Engineer: The target is an ArsR/SmtB family transcription factor from Hyphomicrobiales: MANETSPTPKQDVDGAVAIFTALADPARLRLLVHMARGEAAVSDLAVATGGRLTTVSARLRVLLSARLVARRRDGRSVLYRLADAHVLMLVSNALDHARETRRP

The starting antibody Fv, numbered sequentially along each chain, is: VH: DVQLVESGGGLVQPGGSRKLSCAASGFTFSDYDMHWVRQAPEKGLEWVAYINDKGDMKYYADTVKGRFTISRDNPKNTLFLQMTSLRSEDTAMYYCARNGTYAPQPGSGMGVWGAGTTVTVSS VL: DIQLTQSPASLAVSLGQRVTISCRASESVYKYLMENLQWYQQKPGQPPKLLIYAASNLASGVPARFSGSGSGTDFSLNIHPVEEDDIAMYFCQQHNFETSTFGGGTKLEIK

Here is the predicted structure of the unmutated complex.
């Protein structure tokens, strides 16, 4: 197992920090949670989160840059989704852990 | 037209090997997670294997683990199931199935199915 | 491993009546922020057809007389009103990447 004999490359640590930085915002995290249920247009996400279209678009740009979401064109609409299964697992695990620590 | 077409079935002896193919058309194959599901004659459905869109995440039912390998060739829009050490209980119709929406939604279900290909394991 | 138990194994009803099919999981199927429980219809000689995904979402092209409900471990498929086209086998299914399990199936017939 190559990784068991080598330290984690600095590039991988920096990449992970960028991902956590993009996640360290309640509004962006809420967008990811909604997209966990399926792909969505900016207008759908704006309705779901109570945000303005321009604000939601700016948040999606940050998530896209961090490779946490992907997009595709469907006719005149652009649809966003979680980038892959790893992102879904990451977001879900964080929320599950947070729920566990809130038990009085 | 969204379509999945399985091939490679047939009669094979116990202990033998067979590779199934599933040709995809009408959608962007590389955007979807894929499955193999089988159904023995007059029996229920049994999930066999899962592979994610990139092909770097694979999972198998315990009944086939170590004997079957799922793989995909995204440039050729093809899903594969390599079967080895075949047993009589592997006799079934084998279906190729696609997630109902773009990956990575396990809860989206299997929205597109092929017609299946039959594998018969018999002396 | 999550086991799914469907009931009843078979039933026969009159046209226009309500059918409820139950699926019970051996442990919660809530994972990855949703209920990972699907329902499929299968007619003889055909592949399965997705009816309901994520417990309660109607798949595209499926008539509104089909509905799904439930959470955690207890789920139901409801058909109302039942039509002749509904004669089929029905399967529940869970999938969480690592495993996928189908229930044993329920055969629906019309009296």
């Amino acid at each position: 197992m190559a990784n068991e004999t080598s330290p984690t490359p600095k590039q991988d640590v920096d990449g992970a920090v960028a991902i956590f930085t993009a996640l360290a915002d309640p509004a962006r995290l809420r967008l990811l949670v909604h997209m966990a249920r399926g792909e969505a247009a900016v207008s759908d996400l704006a309705v779901a989160t109570g945000g303005r279209l321009t604000t939601v678009s700016a948040r999606l740009r940050v998530l896209l840059s961090a490779r946490l979401v992907a997009r595709r064109r469907d006719g005149r609409s652009v649809l966003y989704r979680l980038a892959d299964a790893h992102v879904l697992m990451l977001v879900s695990n964080a929320l599950d852990h947070a729920r566990e620590t809130r038990r009085p | 037209d969204v379509q999945l077409v399985e091939s490679g079935g047939g009669l094979v002896q116990p202990g033998g090997s067979r590779k199934l193919s599933c040709a995809a058309s009408g959608f962007t194959f590389s955007d979807y997670d894929m499955h193999w599901v089988r159904q023995a004659p007059e029996k229920g459905l049994e999930w066999v294997a899962y592979i994610n869109d990139k092909g770097d995440m694979k999972y198998y039912a315990d009944t086939v683990k170590g004997r079957f390998t799922i793989s995909r060739d995204n440039p050729k829009n093809t899903l594969f199931l390599q079967m080895t050490s075949l047993r009589s209980e592997d006799t079934a119709m084998y279906y190729c199935a696609r997630n109902g929406t773009y990956a990575p939604q396990p809860g989206s279900g299997m929205g597109v199915w092929g017609a299946g290909t039959t594998v018969t394991v018999s002396s | 491993d999550i086991q799914l138990t469907q009931s009843p194994a078979s039933l026969a009803v009159s046209l226009g009546q309500r059918v409820t099919i139950s699926c019970r999981a051996s442990e919660s199927v809530y994972k990855y922020l949703m209920e990972n429980l699907q329902w499929y219809q299968q007619k003889p000689g055909q592949p399965p057809k997705l009816l309901i995904y994520a417990a309660s979402n109607l798949a595209s092209g499926v008539p509104a007389r089909f509905s799904g409900s439930g959470s955690g471990t207890d789920f139901s498929l409801n058909i109302h009103p039942v039509e002749e086209d509904d004669i089929a086998m029905y399967f529940c299914q869970q999938h969480n990447f690592e495993t996928s399990t189908f229930g044993g199936g329920t055969k629906l017939e019309i009296k």

Analyst: All structures here, and all judgments of whether an edit strengthens, weakens or preserves binding, are computed rather than measured.

Engineer: The first candidate is heavy T101->S, in CDR-H3, where threonine has no lasting contact with the target. What happens?

Analyst: It is predicted to stabilize the complex and becomes the current lead. Serine makes no lasting contact either, so the interface offers no explanation. Losing a methyl group may help the loop settle.

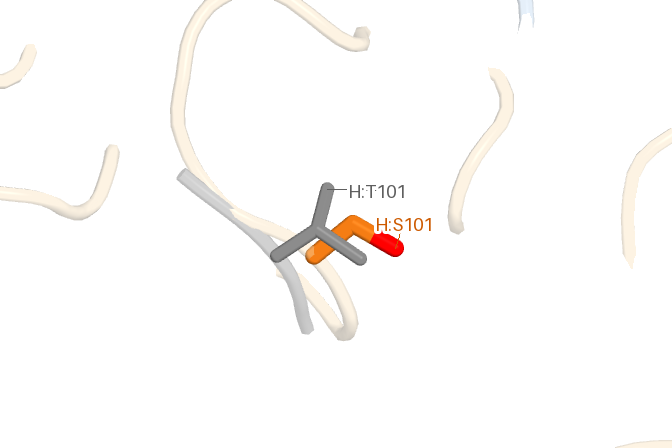
Heavy T101->S, with no target residue near enough to draw; close-ups show old side chains in gray, new ones in orange and target residues in blue. Each close-up shows one of several predicted models, with close polar atoms joined by dashes; the text goes by what most predictions agree on, which may be fewer bonds.

Engineer: Light L33, in CDR-L1, rests against target V33, A36 and L95. What about light L33->M?

Analyst: Predicted stability is about the same, so leucine stays. Methionine keeps those partners, adds target V91 and S92, and forms a backbone hydrogen bond with R37. This largely nonpolar helical surface seems content with either side chain.

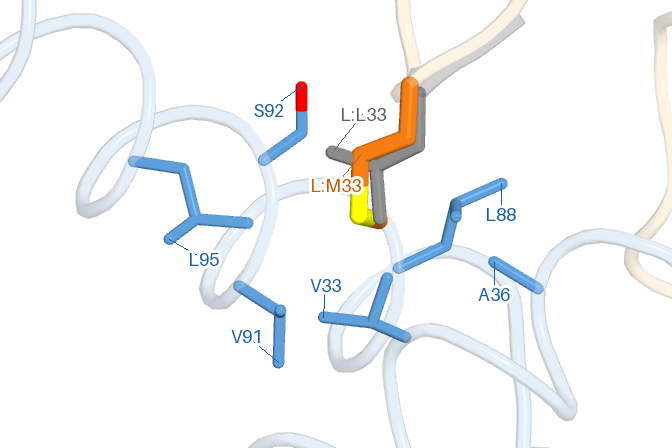
Light L33->M with target V33, A36, V91, S92 and L95.

Engineer: Heavy K54, in CDR-H2, forms a salt bridge with target D84. How does heavy K54->L fare?

Analyst: The edit is predicted to destabilize the complex. Leucine makes no sustained contact and cannot pair with a carboxylate, so the lost salt bridge is the likely cost.

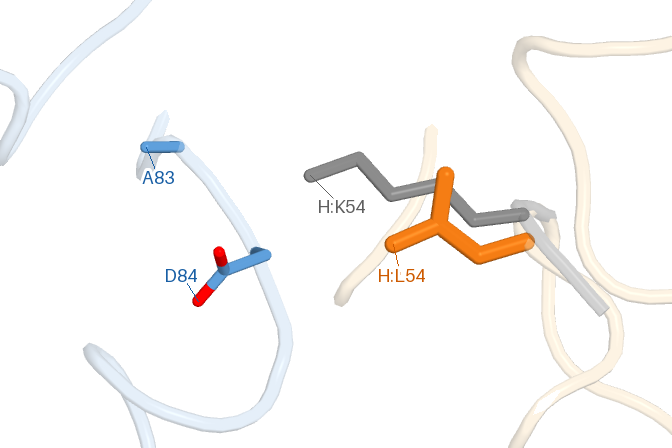
Heavy K54->L with target A83 and D84.

Engineer: Next is heavy P104->M. This CDR-H3 proline lies against target L82, D84 and A85.

Analyst: Destabilization is predicted. Methionine touches the same residues, but heavy P106 loses target L88. Proline's ring restricts the backbone, and probably holds the loop in a shape that serves its neighbors too.

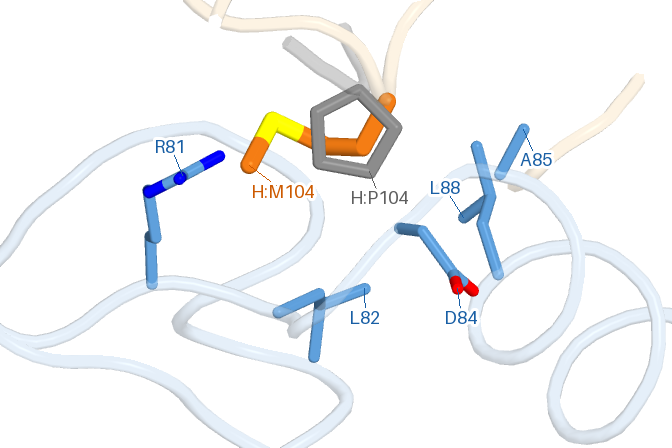
Heavy P104->M with target L82, D84, A85 and L88.

Engineer: Heavy D31, in CDR-H1, touches target R81 and makes a salt bridge with it. What does heavy D31->W do?

Analyst: It leaves predicted stability essentially unchanged and is not kept. Tryptophan leans on target R72, while heavy D53 takes over the bridge to R81, perhaps compensating. CDR-H3 gains contacts with target R81 and G38 but loses others with R72, A85 and L88.

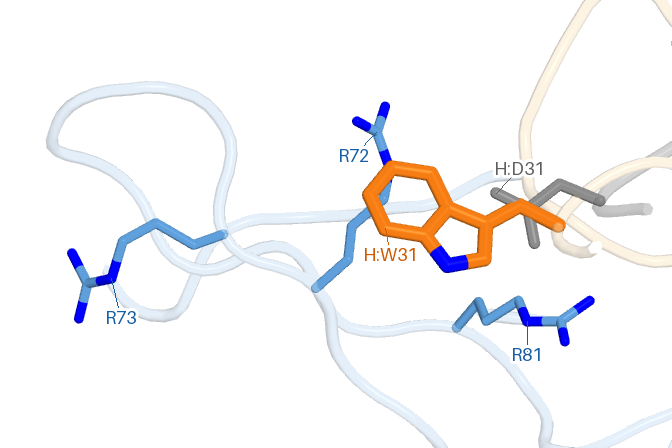
Heavy D31->W with target R72, R73 and R81.

Engineer: In the current lead, heavy Q105 of CDR-H3 sits against target G38. And with heavy Q105->R?

Analyst: That is predicted to destabilize the complex. Arginine contacts target R37 and G38 and hydrogen bonds to the R37 backbone, but light L33 loses target A36 and light M34 loses R37. The gain may come at the expense of CDR-L1's fit.

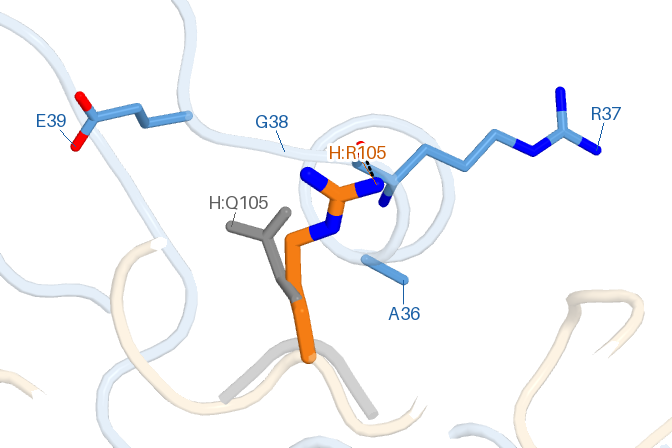
Heavy Q105->R with target A36, R37, G38 and E39.

Engineer: Back at light L33, which touches target V33, A36 and L95, how does light L33->I compare?

Analyst: No real shift in stability is predicted, and leucine remains. Isoleucine holds the same partners and adds a backbone hydrogen bond with target R37, while light Y32 picks up target S92. Nonpolar character seems to matter more here than branching.

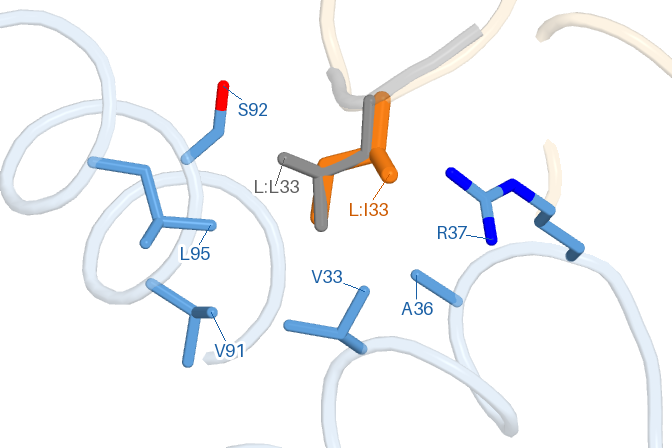
Light L33->I with target V33, A36, R37 and L95.

Engineer: Light F97, in CDR-L3, covers target A85, L88 and M89. What about light F97->W?

Analyst: The prediction is a destabilized complex. Tryptophan meets the same residues, so the contacts do not account for it. Its larger ring system may fit this helix less comfortably.

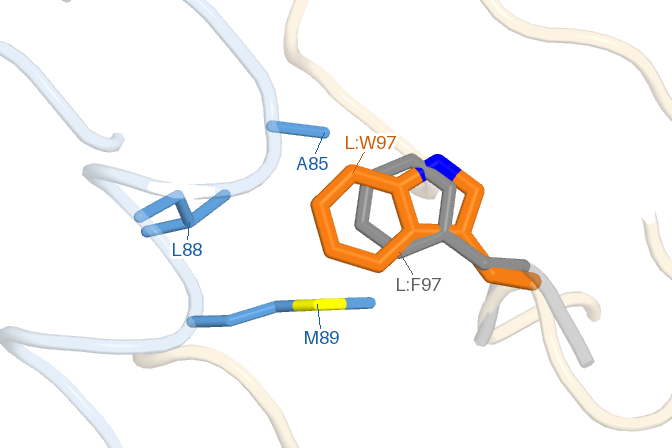
Light F97->W with target A85, L88 and M89.

Engineer: Light Y32, in CDR-L1, also lies on target L88 and M89. What follows from light Y32->D?

Analyst: It is predicted to destabilize the complex severely. Aspartate touches and hydrogen bonds to target S92 but abandons L88 and M89, and light L33 loses target A36. A small charged group is probably a poor substitute for a ring over this greasy surface.

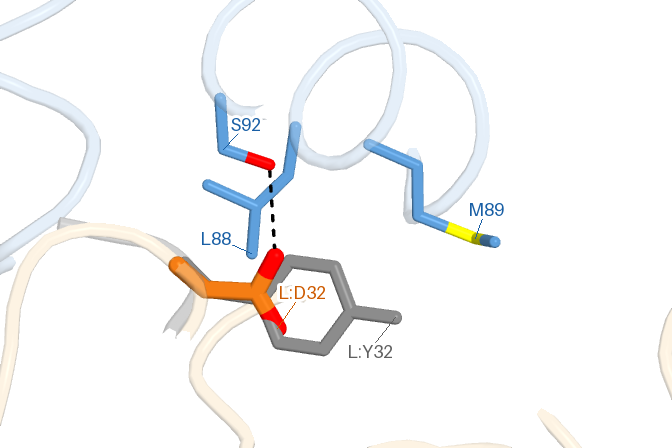
Light Y32->D with target L88, M89 and S92.

Engineer: Heavy Y102, in CDR-H3, contacts target E39, R72 and R81, with a hydrogen bond to R72. How does heavy Y102->R do?

Analyst: This edit is predicted to stabilize the complex, giving a new current lead. Arginine forms a salt bridge with target E39 and still lies against R72 and R81, while heavy Q105 gains target R37. The bridge plausibly outweighs repulsion from the nearby positive charges.

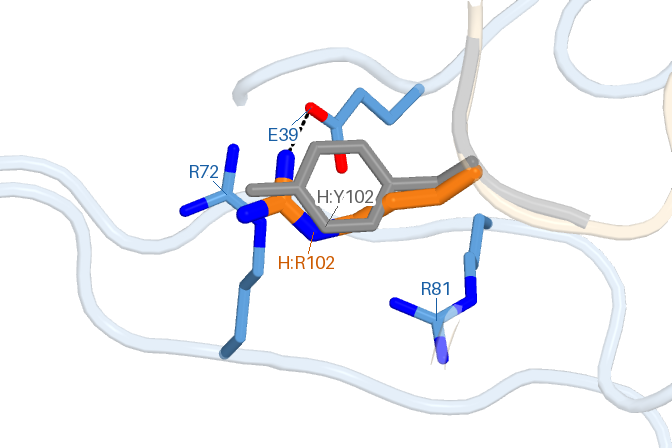
Heavy Y102->R with target E39, R72 and R81.

Engineer: Heavy Q105 now touches target R37 and hydrogen bonds to its backbone. What about heavy Q105->F?

Analyst: Predicted stability holds about level, so glutamine stays. Phenylalanine lies across target R37 and G38 without the hydrogen bond; heavy P104 loses target L88, and light M34 loses R37. The ring's packing may roughly offset those losses.

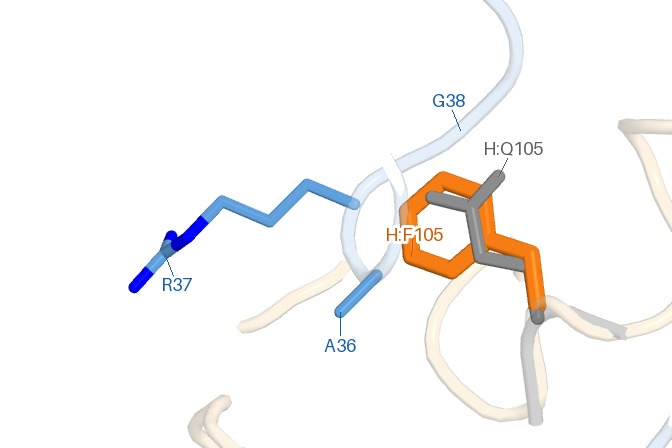
Heavy Q105->F with target A36, R37 and G38.

Engineer: Consider heavy K54->H + heavy P106->Y + light F97->W. The lysine pairs with target D84, the proline touches L88, and the phenylalanine covers A85, L88 and M89.

Analyst: Together they are predicted to destabilize the complex greatly. Histidine loses the salt bridge, tyrosine only grazes target A36 and L88, and tryptophan keeps the old partners. Heavy P104 and light Y32 also lose target L88, and heavy R102 loses R81. The tryptophan was unfavorable alone, but each edit's share here is unknown.

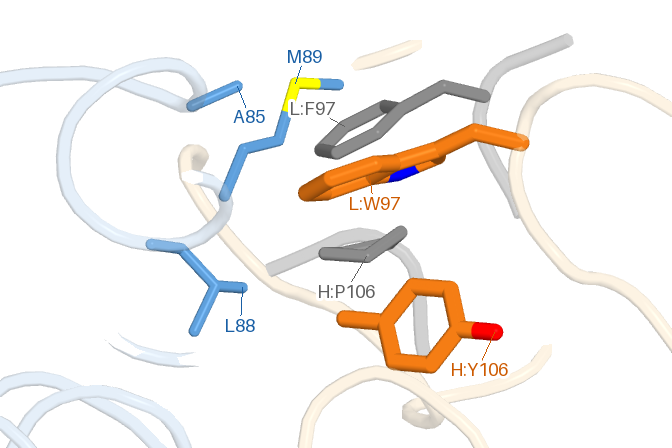
Light F97->W and heavy P106->Y with target A85, L88 and M89.

Engineer: Heavy Y59, in CDR-H2, has no persistent target contact. What does heavy Y59->S do?

Analyst: The complex is predicted to be about as stable, and the edit is dropped. Serine also stays clear of the target, which likely explains the indifference, although light M34 loses target R37.

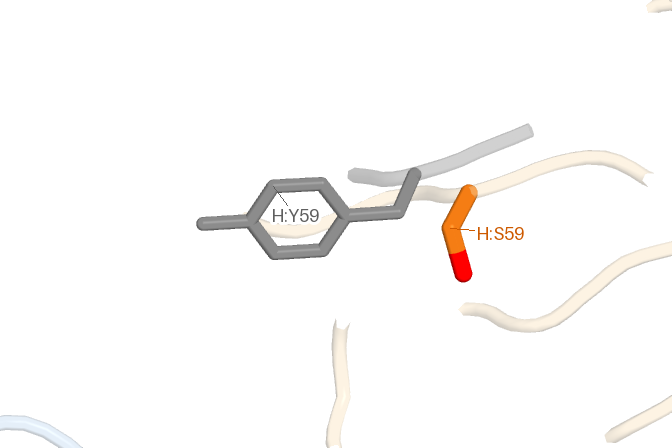
Heavy Y59->S, with no target residue close enough to show.

Engineer: Next comes heavy K54->R + heavy R102->L + light L33->M. Beforehand, heavy K54 bridges to target D84, and heavy R102 bridges to E39 beside R72 and R81. Light L33 touches target V33, A36, S92 and L95, with a backbone hydrogen bond to R37.

Analyst: The combination is predicted to destabilize the complex. The new arginine preserves the bridge to target D84, leucine retains only R81, and methionine keeps everything but L95. Since methionine alone was neutral earlier, I suspect the lost E39 bridge, though this candidate does not isolate it.

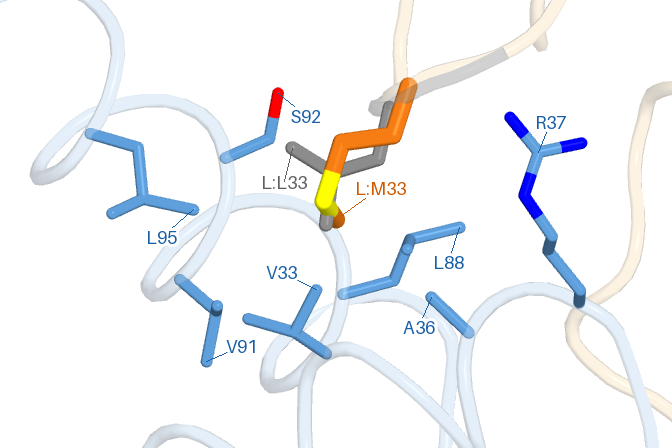
Light L33->M with target V33, A36, R37, S92 and L95.

Engineer: And light N57->T, in CDR-L2, where asparagine makes no regular contact with the target?

Analyst: No appreciable change in stability is predicted, so asparagine stays. Threonine does not engage the target either, and presumably has little to influence.

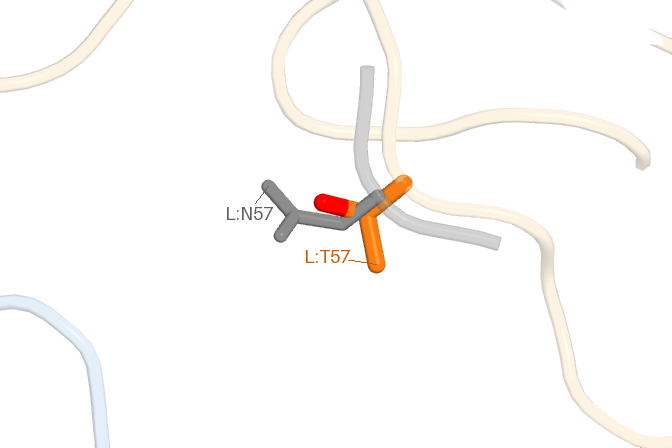
Light N57->T, with no target residue within drawing range.

Engineer: What about heavy D56->F + heavy P104->H + light M34->W? The aspartate brushes target H86, the proline contacts L82, D84, A85 and L88, and the methionine touches R37.

Analyst: Destabilization is predicted for this set. Phenylalanine reaches target D84 and H86, and tryptophan stays on R37, but histidine keeps only D84 and A85. Despite gains at target E39 and G38, heavy A103 loses its backbone hydrogen bond to R81 and heavy Q105 lets go of R37. That suggests a disturbed CDR-H3, without singling out one edit.

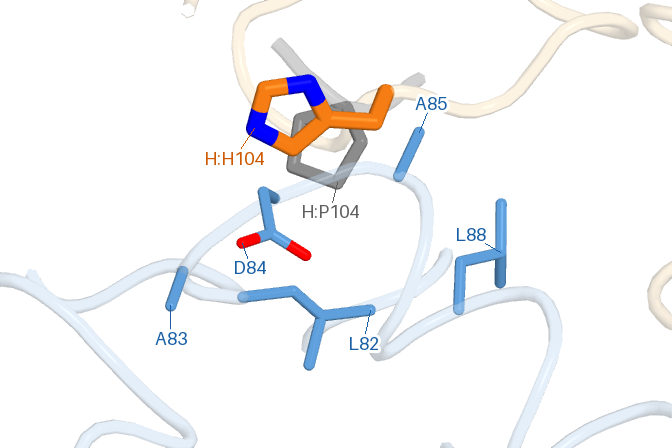
Heavy P104->H with target L82, D84, A85 and L88.

Engineer: Take heavy P104->R alone, replacing the proline that sits on target L82, D84, A85 and L88.

Analyst: It is predicted to destabilize the complex sharply. Arginine keeps only target L82 and D84 and brings its positive charge near R81. Heavy R102 loses its bridge to target E39, heavy A103 loses its bond to R81, and heavy Q105 shifts toward target A36 and L88. Repulsion probably compounds the loss of proline's rigidity.

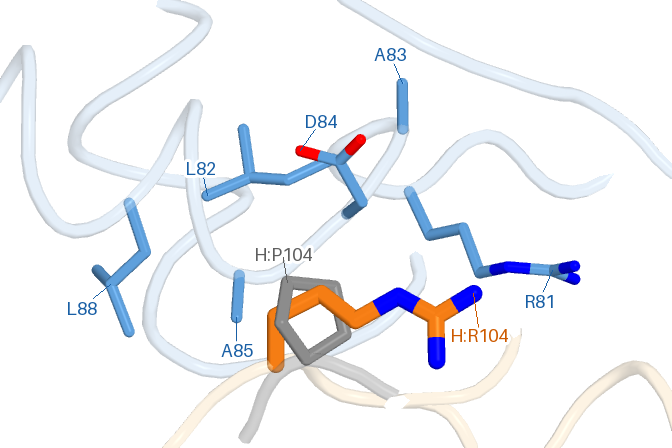
Heavy P104->R with target R81, L82, D84, A85 and L88.

Engineer: Now heavy N52->T + heavy N99->S + heavy Q105->F. Neither asparagine, in CDR-H2 and CDR-H3 respectively, holds a target contact. The glutamine touches target R37 and bonds to its backbone.

Analyst: These edits are predicted to stabilize the complex, and all pass into the current lead. Threonine skims target A85, serine makes no lasting contact, and phenylalanine covers R37 and G38. Heavy D56 gains a hydrogen bond to target H86, while light M34 loses R37. Phenylalanine alone was neutral, so the asparagine replacements may contribute, individually or in concert with it.

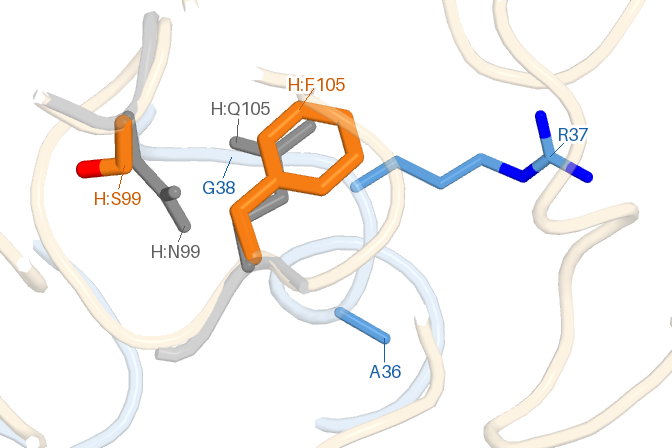
Heavy Q105->F and heavy N99->S with target A36, R37 and G38.

Engineer: Which design is best overall?

Analyst: That one, carrying heavy N52->T + N99->S + T101->S + Y102->R + Q105->F and an unchanged light chain. It is predicted to form a far more stable complex than the start, with a confidently modelled interface. Its sequence is: VH: DVQLVESGGGLVQPGGSRKLSCAASGFTFSDYDMHWVRQAPEKGLEWVAYITDKGDMKYYADTVKGRFTISRDNPKNTLFLQMTSLRSEDTAMYYCARSGSRAPFPGSGMGVWGAGTTVTVSS VL: DIQLTQSPASLAVSLGQRVTISCRASESVYKYLMENLQWYQQKPGQPPKLLIYAASNLASGVPARFSGSGSGTDFSLNIHPVEEDDIAMYFCQQHNFETSTFGGGTKLEIK

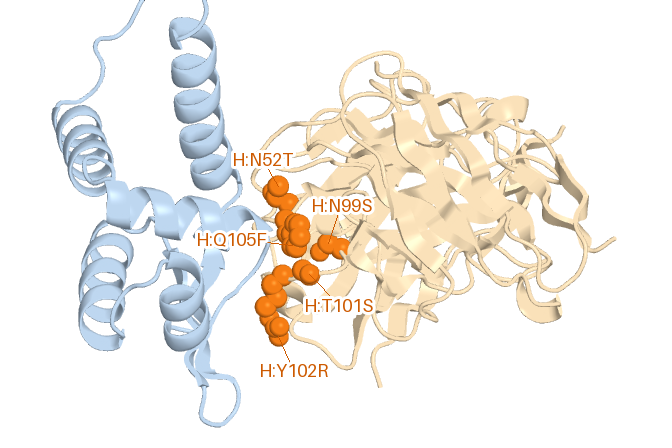
The whole final complex, with the target pale blue, the binder pale orange and side chains that differ from the start as orange spheres.

Engineer: So what does this target want from a binder?

Analyst: The predictions favor nonpolar cover on its helices. Light Y32 and F97 set rings against target L88 and M89, supported by heavy M57 and P106. Light L33 covers target V33, A36 and L95, where methionine or isoleucine does about as well.

They also favor positive side chains facing the target's acidic residues: heavy K54 at D84 and heavy R102 at E39. In CDR-H3, they prefer proline at heavy 104, beside the backbone hydrogen bond from heavy A103 to target R81. Heavy 105 accepts glutamine or phenylalanine. Serine is favored at heavy 101, while heavy T52 and S99 are supported only as part of their combination.

The predictions argue against aspartate at light 32, tryptophan at light 97, arginine at heavy 105, replacing heavy P104, and giving up the salt bridge to target D84 or E39. A new contact is not enough if neighboring residues lose theirs.